The target is a phosphotransferase from an unclassified Richelia.

Target sequence: MAKATTDLSPCLKPGACVSLSGQWELPQNFVRPIYDENRLNTALQALYPAVSNGLISIEHYHLLTTATQKIKKVMQSLETVQNWGLIHADLHEANYLFHNEQIRPIDFSRCGFGYYLYDIAQSIDHLIPQVRTSFFEGYQTIRNLPANYLQITEGFSIMASLEVFAFHANNPQQHQWLSDTVQYVAQKHVPKYLEDNSFLLDIY

Starting nanobody, numbered sequentially along the chain: EVKLVESGGGLVQPGGSLRLSCAASGSILIFIFIGWYRQTPGKQRDLVADISRGDSTDYGDSVKGRFTISRDNTKNTVYLQMNSLKPEDTAVYYCYGVKPGYEFYWGQGTQVTVSS

Here is the predicted structure of the unmutated complex.
Amino acid sequence: MAKATTDLSPCLKPGACVSLSGQWELPQNFVRPIYDENRLNTALQALYPAVSNGLISIEHYHLLTTATQKIKKVMQSLETVQNWGLIHADLHEANYLFHNEQIRPIDFSRCGFGYYLYDIAQSIDHLIPQVRTSFFEGYQTIRNLPANYLQITEGFSIMASLEVFAFHANNPQQHQWLSDTVQYVAQKHVPKYLEDNSFLLDIY
Amino acid sequence: EVKLVESGGGLVQPGGSLRLSCAASGSILIFIFIGWYRQTPGKQRDLVADISRGDSTDYGDSVKGRFTISRDNTKNTVYLQMNSLKPEDTAVYYCYGVKPGYEFYWGQGTQVTVSS
Repeated sequence: MAKATTDLSPCLKPGACVSLSGQWELPQNFVRPIYDENRLNTALQALYPAVSNGLISIEHYHLLTTATQKIKKVMQSLETVQNWGLIHADLHEANYLFHNEQIRPIDFSRCGFGYYLYDIAQSIDHLIPQVRTSFFEGYQTIRNLPANYLQITEGFSIMASLEVFAFHANNPQQHQWLSDTVQYVAQKHVPKYLEDNSFLLDIY
Repeated sequence: EVKLVESGGGLVQPGGSLRLSCAASGSILIFIFIGWYRQTPGKQRDLVADISRGDSTDYGDSVKGRFTISRDNTKNTVYLQMNSLKPEDTAVYYCYGVKPGYEFYWGQGTQVTVSS
């Protein structure tokens, strides 16, 4: 039972998930996405047709735009040697297999280069705030975090959301979810992010 | 699966009051936020009010000071007290709840009409 509990720890210790994604070797001549400023801009631009179609308000789009500008400044402040590398870029609970009490990431179709905290942002998306705190505590047993790791992770959470929005922007089956979720992120996450108030750990 | 059911809508004169109720079929504490959106035909849903699991409240600008959200966790019910109603408040009012990971729950809606 204690070993079974520790085998579930990778979901509560983000460093283990990030380490797993950072350990595999790319095939030669392999071209992968780069999860950088340009990709963030591309995701934001890809969402604009939903504004033109009336699915997303222009006010919410402007809030997302302002958030991306802050995220880009944070990226520019990060030292790449300690914060950048090969990432999974799609670490959510549906992309884990649980077998013999071990958790294994699957579906590396989106893997590429980016910030390690981007993978963490995706891994904790479904967790409640108290469990997110434990996730960061577990990660720190494996890898040091920058002093402002929460602010960085919150920005990358918004970036990950933009990537999902862009992916679904032309899918009519997802338009209601997209409308609801863009509105929620723009109204509940972006203002807190811009004010340096936590939304990942704040349930008040 | 938790279901949300609204009640208390209806026709009211300008300046009047209504109290909406949203009854949940299970614990409302599973939600990060629970509250109310409203929608007029052809427009997106707008936030009216919500309350966090920790009792922090948020209000849309057009209703602040006139509407009050509250909850009773033992009854798994959220209330919207609407005072000083205006014709502009005419809409379908939806109860909503959201869990982590953007899992949204919506009620069926209740019509509120403010008309002379």

Every structure and binding outcome described here comes from computation, and none has been measured experimentally.

## Variant 1: Asp50

What happens on mutating the binder's aspartate 50 to glutamine, in CDR2?

Prediction: Computed binding goes down sharply against the starting design, the first reference. Asp50 forms a salt bridge with target Lys188, whereas the variant has no reliable modelled pose. Glutamine is neutral, so the lost charge pairing is a likely cause.

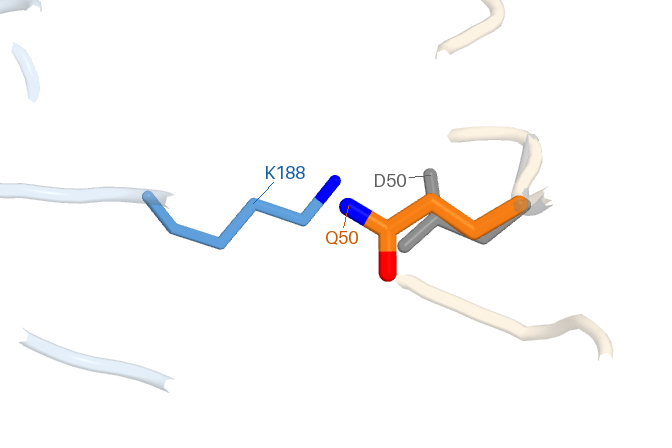
Aspartate 50 (gray) to glutamine (orange) beside target Lys188 (blue), with the variant laid onto the reference pose. Dashes in these pictures mark polar contacts in a single prediction; the description keeps to bonds found in a majority of the models.

## Variant 2: Phe104

What does changing phenylalanine 104 to lysine do in CDR3?

Prediction: The mutation is predicted to impair binding severely. Phe104 rests against target Asp180, Thr181 and Tyr184. Lysine could in principle pair with Asp180, but no convincing complex emerges, suggesting that this helical surface needs the ring.

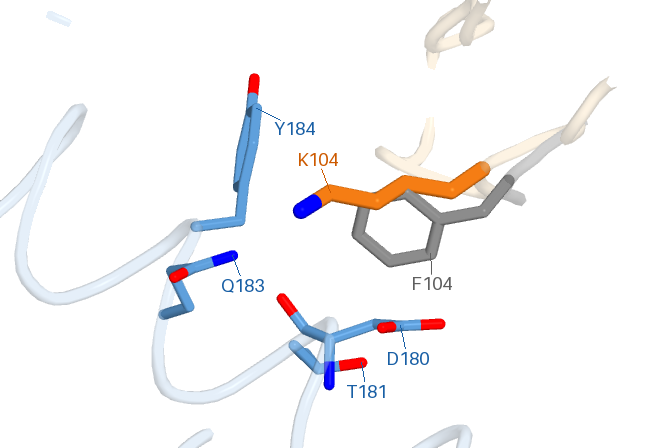
Phenylalanine 104 to lysine, overlaid on the reference pose, with target Asp180, Thr181, Gln183 and Tyr184.

## Variant 3: Val98

How does the binder fare with valine 98 to glutamine, also in CDR3?

Prediction: Predicted affinity falls steeply. Val98 packs against target Tyr184, and with glutamine the binder's placement becomes uncertain. A longer, polar side chain probably suits that aromatic surface less well than compact, hydrophobic valine.

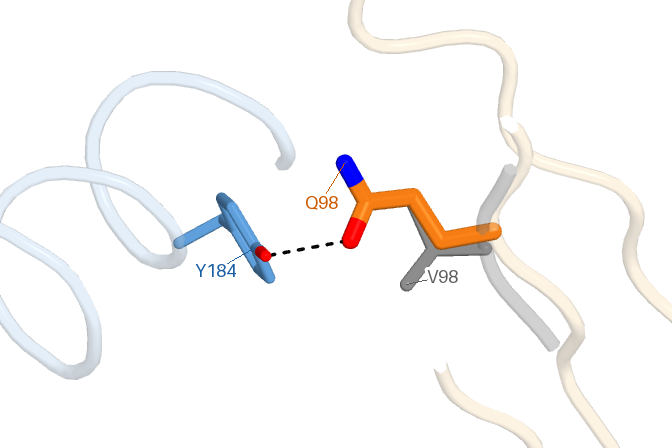
Valine 98 to glutamine beside target Tyr184.

## Variant 4: Glu103

What follows from reversing a CDR3 charge, glutamate 103 to arginine?

Prediction: The predicted effect is positive, and this variant becomes the reference. Glu103 has no steady target contact, and Arg103 only grazes target His126. Binder Gln44 also loses its hydrogen bond to the backbone of target Gly54. These contacts do not explain the gain.

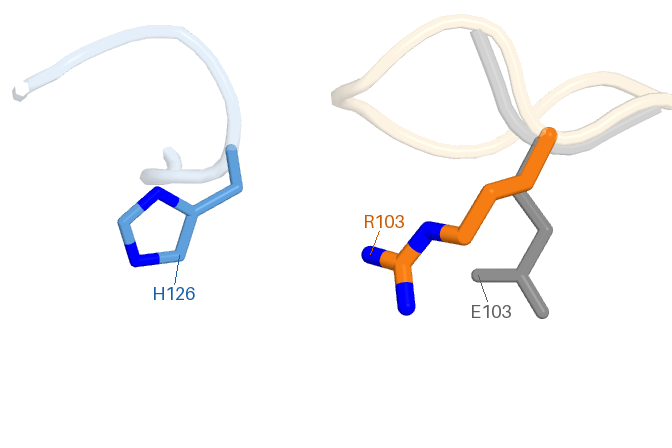
Glutamate 103 to arginine near target His126.

## Variant 5: Asp50

With Arg103 in place, what does aspartate 50 to glycine do?

Prediction: Computed binding drops far below the reference. Glycine removes the side chain that pairs with target Lys188, and the binder cannot be placed with confidence. Glutamine and glycine differ greatly in size, so their shared lack of charge is the simplest explanation.

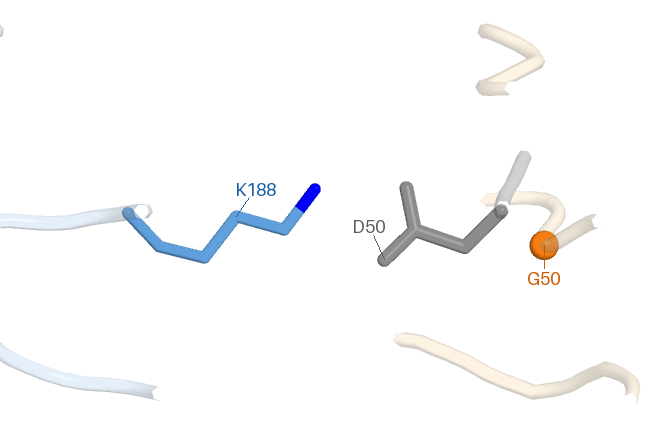
Aspartate 50 to glycine beside target Lys188.

## Variant 6: Ser52

How does serine 52 to glycine, in CDR2, affect binding?

Prediction: Predicted affinity rises, and Gly52 joins Arg103 in the reference. Ser52 lies against Tyr204, the target's last residue, which glycine hardly reaches. However, binder Asp55 and Ser56 gain backbone-to-backbone hydrogen bonds with Tyr204, and the Ser56 side chain bonds to that backbone too. Glycine may give the loop the room or flexibility to settle against the chain end.

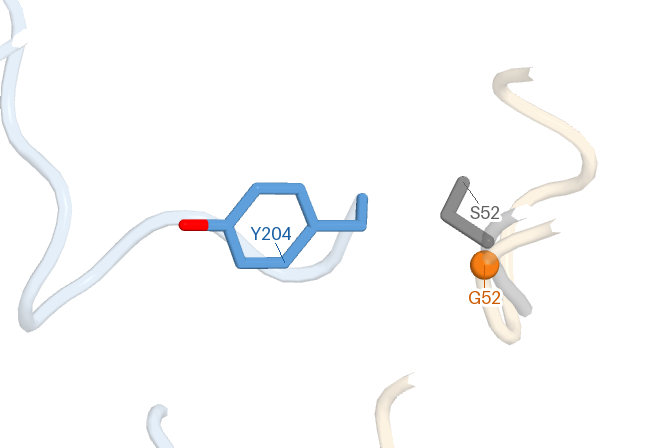
Serine 52 to glycine beside target Tyr204.

## Variant 7: Phe104

What comes of mutating phenylalanine 104 to isoleucine?

Prediction: The predicted effect is strongly negative. The ring that covers target Asp180, Thr181 and Tyr184 is gone, and no dependable pose remains. Hydrophobicity alone seems insufficient, perhaps because a short, branched side chain cannot span the same surface.

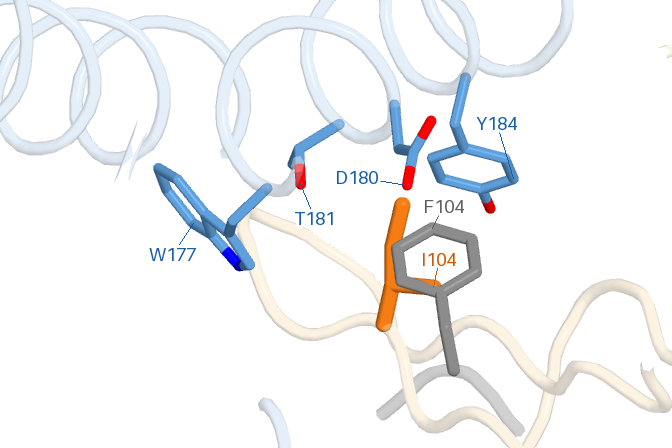
Phenylalanine 104 to isoleucine among target Trp177, Asp180, Thr181 and Tyr184.

## Variant 8: Phe33

In CDR1, what is the effect of phenylalanine 33 to isoleucine?

Prediction: Computed binding goes down. Both side chains contact target Tyr184, Lys188 and Tyr204, but the surroundings shift. Binder Gln44 loses its packing against target Leu55, and binder Leu47 its backbone hydrogen bond to target Gln183. Binder Ser56 trades its side-chain bond to Tyr204 for packing, while binder Tyr37 gains a hydrogen bond to target Gln187. The smaller residue may seat the binder less favorably.

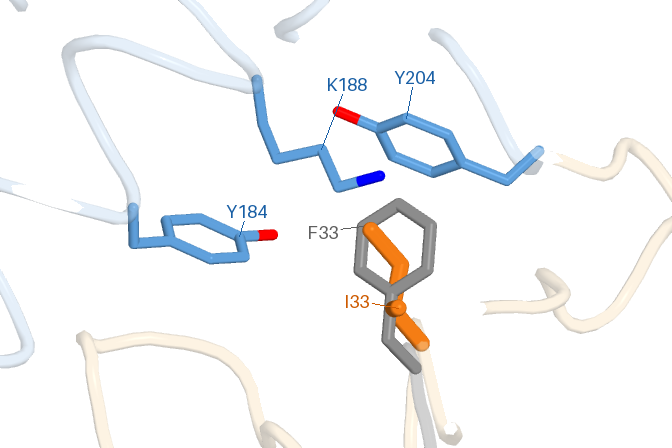
Phenylalanine 33 to isoleucine with target Tyr184, Lys188 and Tyr204.

## Variant 9: Phe104

What does adding a hydroxyl, phenylalanine 104 to tyrosine, do?

Prediction: Predicted affinity falls a long way. Tyrosine keeps the ring that meets target Asp180, Thr181 and Tyr184 in the reference, yet yields no trustworthy complex. The hydroxyl may be crowded or costly to bury. Together with lysine and isoleucine, this suggests a site closely fitted to phenylalanine.

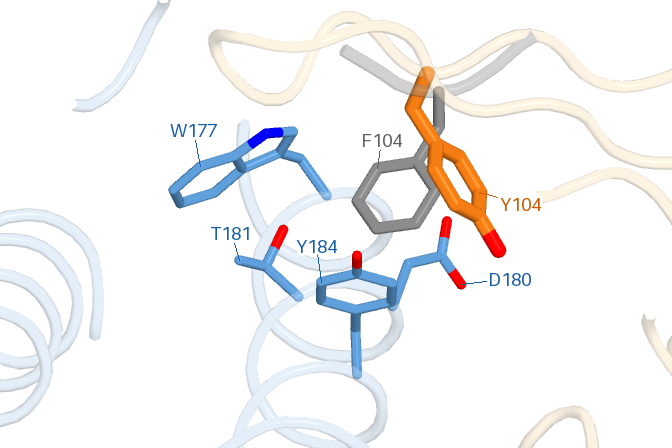
Phenylalanine 104 to tyrosine, overlaid on the reference pose, with target Trp177, Asp180, Thr181 and Tyr184.

## Variant 10: Gly101

How does binding respond to glycine 101 to tyrosine in CDR3?

Prediction: This mutation is predicted to impair binding greatly. Gly101 makes a backbone-to-backbone hydrogen bond with target Asp125. Tyrosine loses it, instead touching target His92, Glu93, Asp125 and His126 and hydrogen bonding to His126 and the Glu93 backbone. Binder Gln44 and Leu47 lose their contacts with target Leu55 and Gln183, and binder Tyr102 exchanges packing against target His189 for Trp177. The added bulk appears to displace the binder.

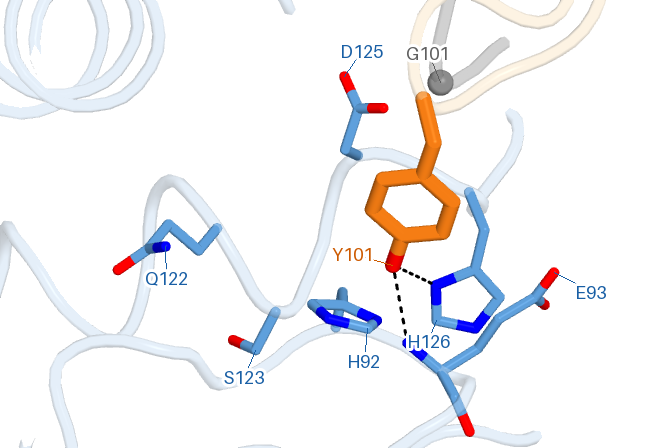
Glycine 101 to tyrosine near target His92, Glu93, Asp125 and His126.

## Variant 11: Gly101

What about glycine 101 to histidine?

Prediction: Computed binding goes down by a wide margin. Histidine packs against and hydrogen bonds to target Glu93, but the backbone bond with target Asp125 disappears. The same Gln44 and Leu47 contacts go, as does binder Ser56's backbone bond with target Tyr204. Glycine probably permits a close approach that both rings prevent.

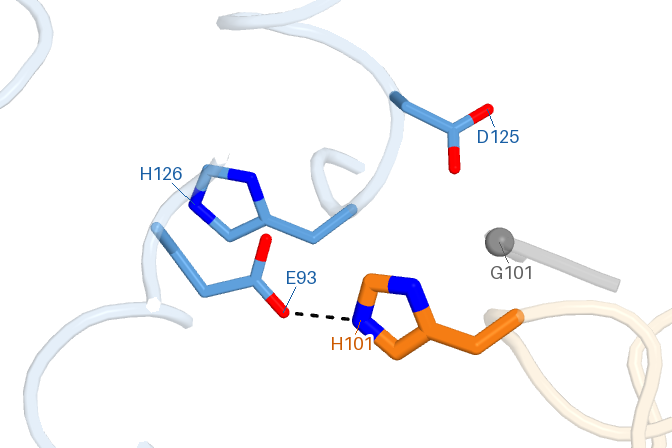
Glycine 101 to histidine near target Glu93, Asp125 and His126.

## Variant 12: Tyr102

What results from tyrosine 102 to isoleucine, next along CDR3?

Prediction: The mutation is predicted to improve binding and is carried into the reference. Tyr102 hydrogen bonds to target Ser161 and, through its backbone, to target Trp177, while packing against target Thr181, Tyr184, Val185 and His189. Isoleucine keeps only the packing with Thr181, Tyr184 and His189, but binder framework residue Arg45 gains a salt bridge with target Asp180. A smaller hydrophobic side chain may let the binder sit better along the helix.

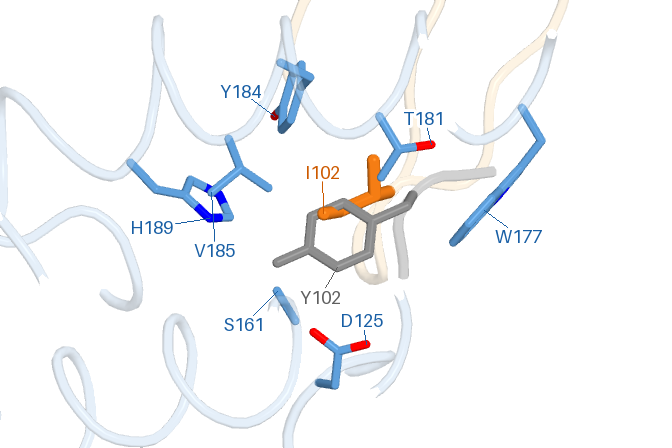
Tyrosine 102 to isoleucine among target Ser161, Trp177, Thr181, Tyr184, Val185 and His189.

## Variant 13: Gly54

In the binder's CDR2, what does glycine 54 to leucine do?

Prediction: Predicted affinity is essentially unchanged, so the reference keeps glycine. Leucine retains the backbone hydrogen bond with target Tyr204 and adds packing against target Ile203 and Tyr204. Binder Asp55 loses its own backbone bond with Tyr204, and the two changes may cancel.

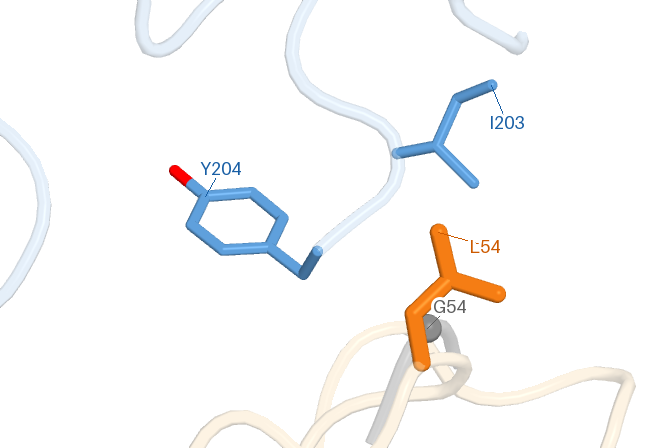
Binder glycine 54 to leucine beside target Ile203 and Tyr204.

## Variant 14: Gly54

How does binder glycine 54 to tryptophan compare with the reference?

Prediction: The predicted effect is negative. Like leucine, tryptophan keeps the backbone bond and leans on target Ile203 and Tyr204. Now, though, both binder Asp55 and Ser56 lose their hydrogen bonds to Tyr204. The larger side chain seems to disturb the loop more than its packing repays.

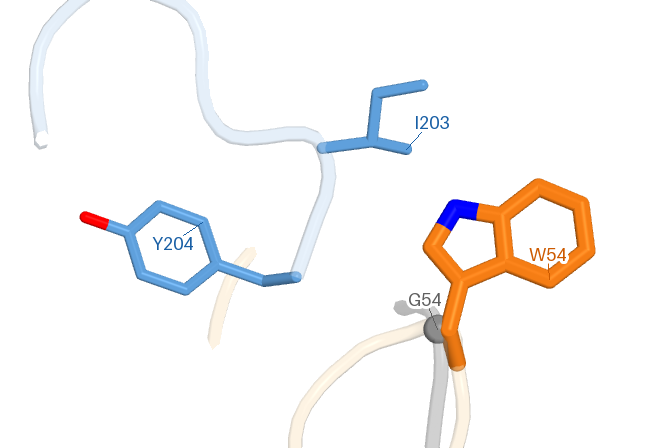
Binder glycine 54 to tryptophan beside target Ile203 and Tyr204.

## Variant 15: Pro100

What happens with proline 100 to glycine in CDR3?

Prediction: There is a large fall in predicted affinity. Pro100 nestles against target His126, Leu127 and Ile128, whereas glycine merely brushes target Asp125, His126, Leu127 and Arg132. Binder Ile102 also loses its packing against target His189. A new salt bridge between binder Arg103 and target Glu93 does not compensate. Proline probably supplies both contact surface and loop rigidity.

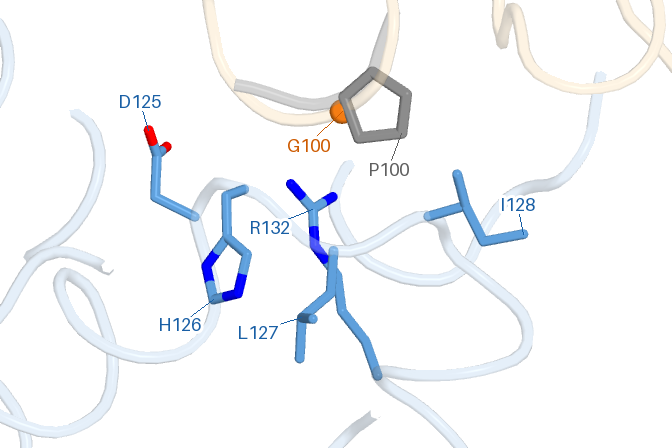
Proline 100 to glycine with target Asp125, His126, Leu127, Ile128 and Arg132.

## Variant 16: Ser56

What is the effect of serine 56 to alanine in CDR2?

Prediction: Computed binding holds about level, and the reference keeps serine. Ser56 bonds to the backbone of target Tyr204 through both its own backbone and its hydroxyl. Alanine preserves the backbone bond and adds packing against Tyr204, so the hydroxyl appears dispensable.

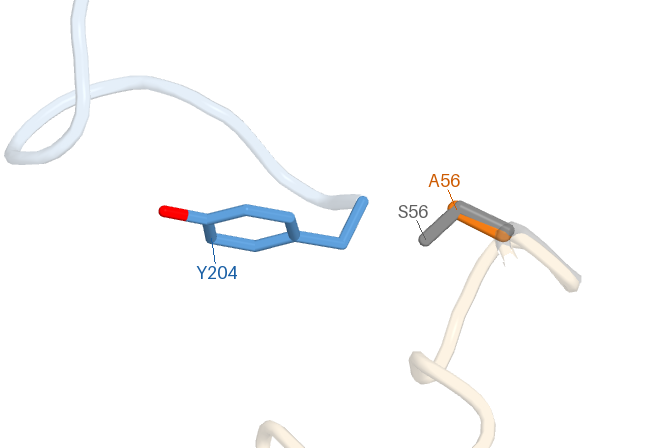
Serine 56 to alanine beside target Tyr204.

## What the predictions favor

The best design combines serine 52 to glycine, tyrosine 102 to isoleucine and glutamate 103 to arginine. Its predicted binding is far better than the starting design's, and its interface is modelled with confidence.

Final sequence: EVKLVESGGGLVQPGGSLRLSCAASGSILIFIFIGWYRQTPGKQRDLVADIGRGDSTDYGDSVKGRFTISRDNTKNTVYLQMNSLKPEDTAVYYCYGVKPGIRFYWGQGTQVTVSS

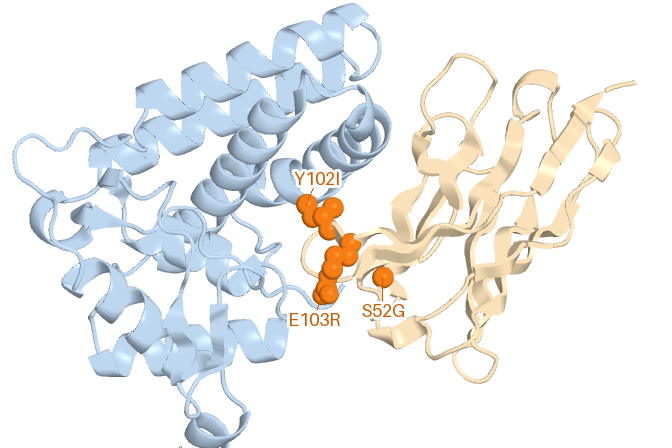
The final complex, with the target pale blue, the binder pale orange and the side chains that differ from the start as orange spheres.

The predictions favor nonpolar side chains around the target helix bearing Tyr184: phenylalanine at binder positions 33 and 104, valine at 98 and isoleucine at 102. Complementary charges flank this patch, with binder Asp50 and Asp58 pairing with target Lys188, and binder Arg45 with target Asp180. Of these charged residues, only Asp50 is tested by mutation.

Elsewhere, loop shape appears to matter most. Binder Pro100 and Gly101 fit the target stretch from Asp125 to Ile128, and with Gly52 the backbone of binder residues 54 to 56 holds target Tyr204. Leucine at binder position 54 and alanine at 56 are tolerated, and arginine is preferred to glutamate at 103 without a clear structural reason.

The predictions argue against neutralizing Asp50, making Val98 polar, shrinking Phe33, replacing Phe104 or Pro100, and placing bulky rings at binder positions 54 or 101, where the added contacts come at the cost of backbone hydrogen bonds.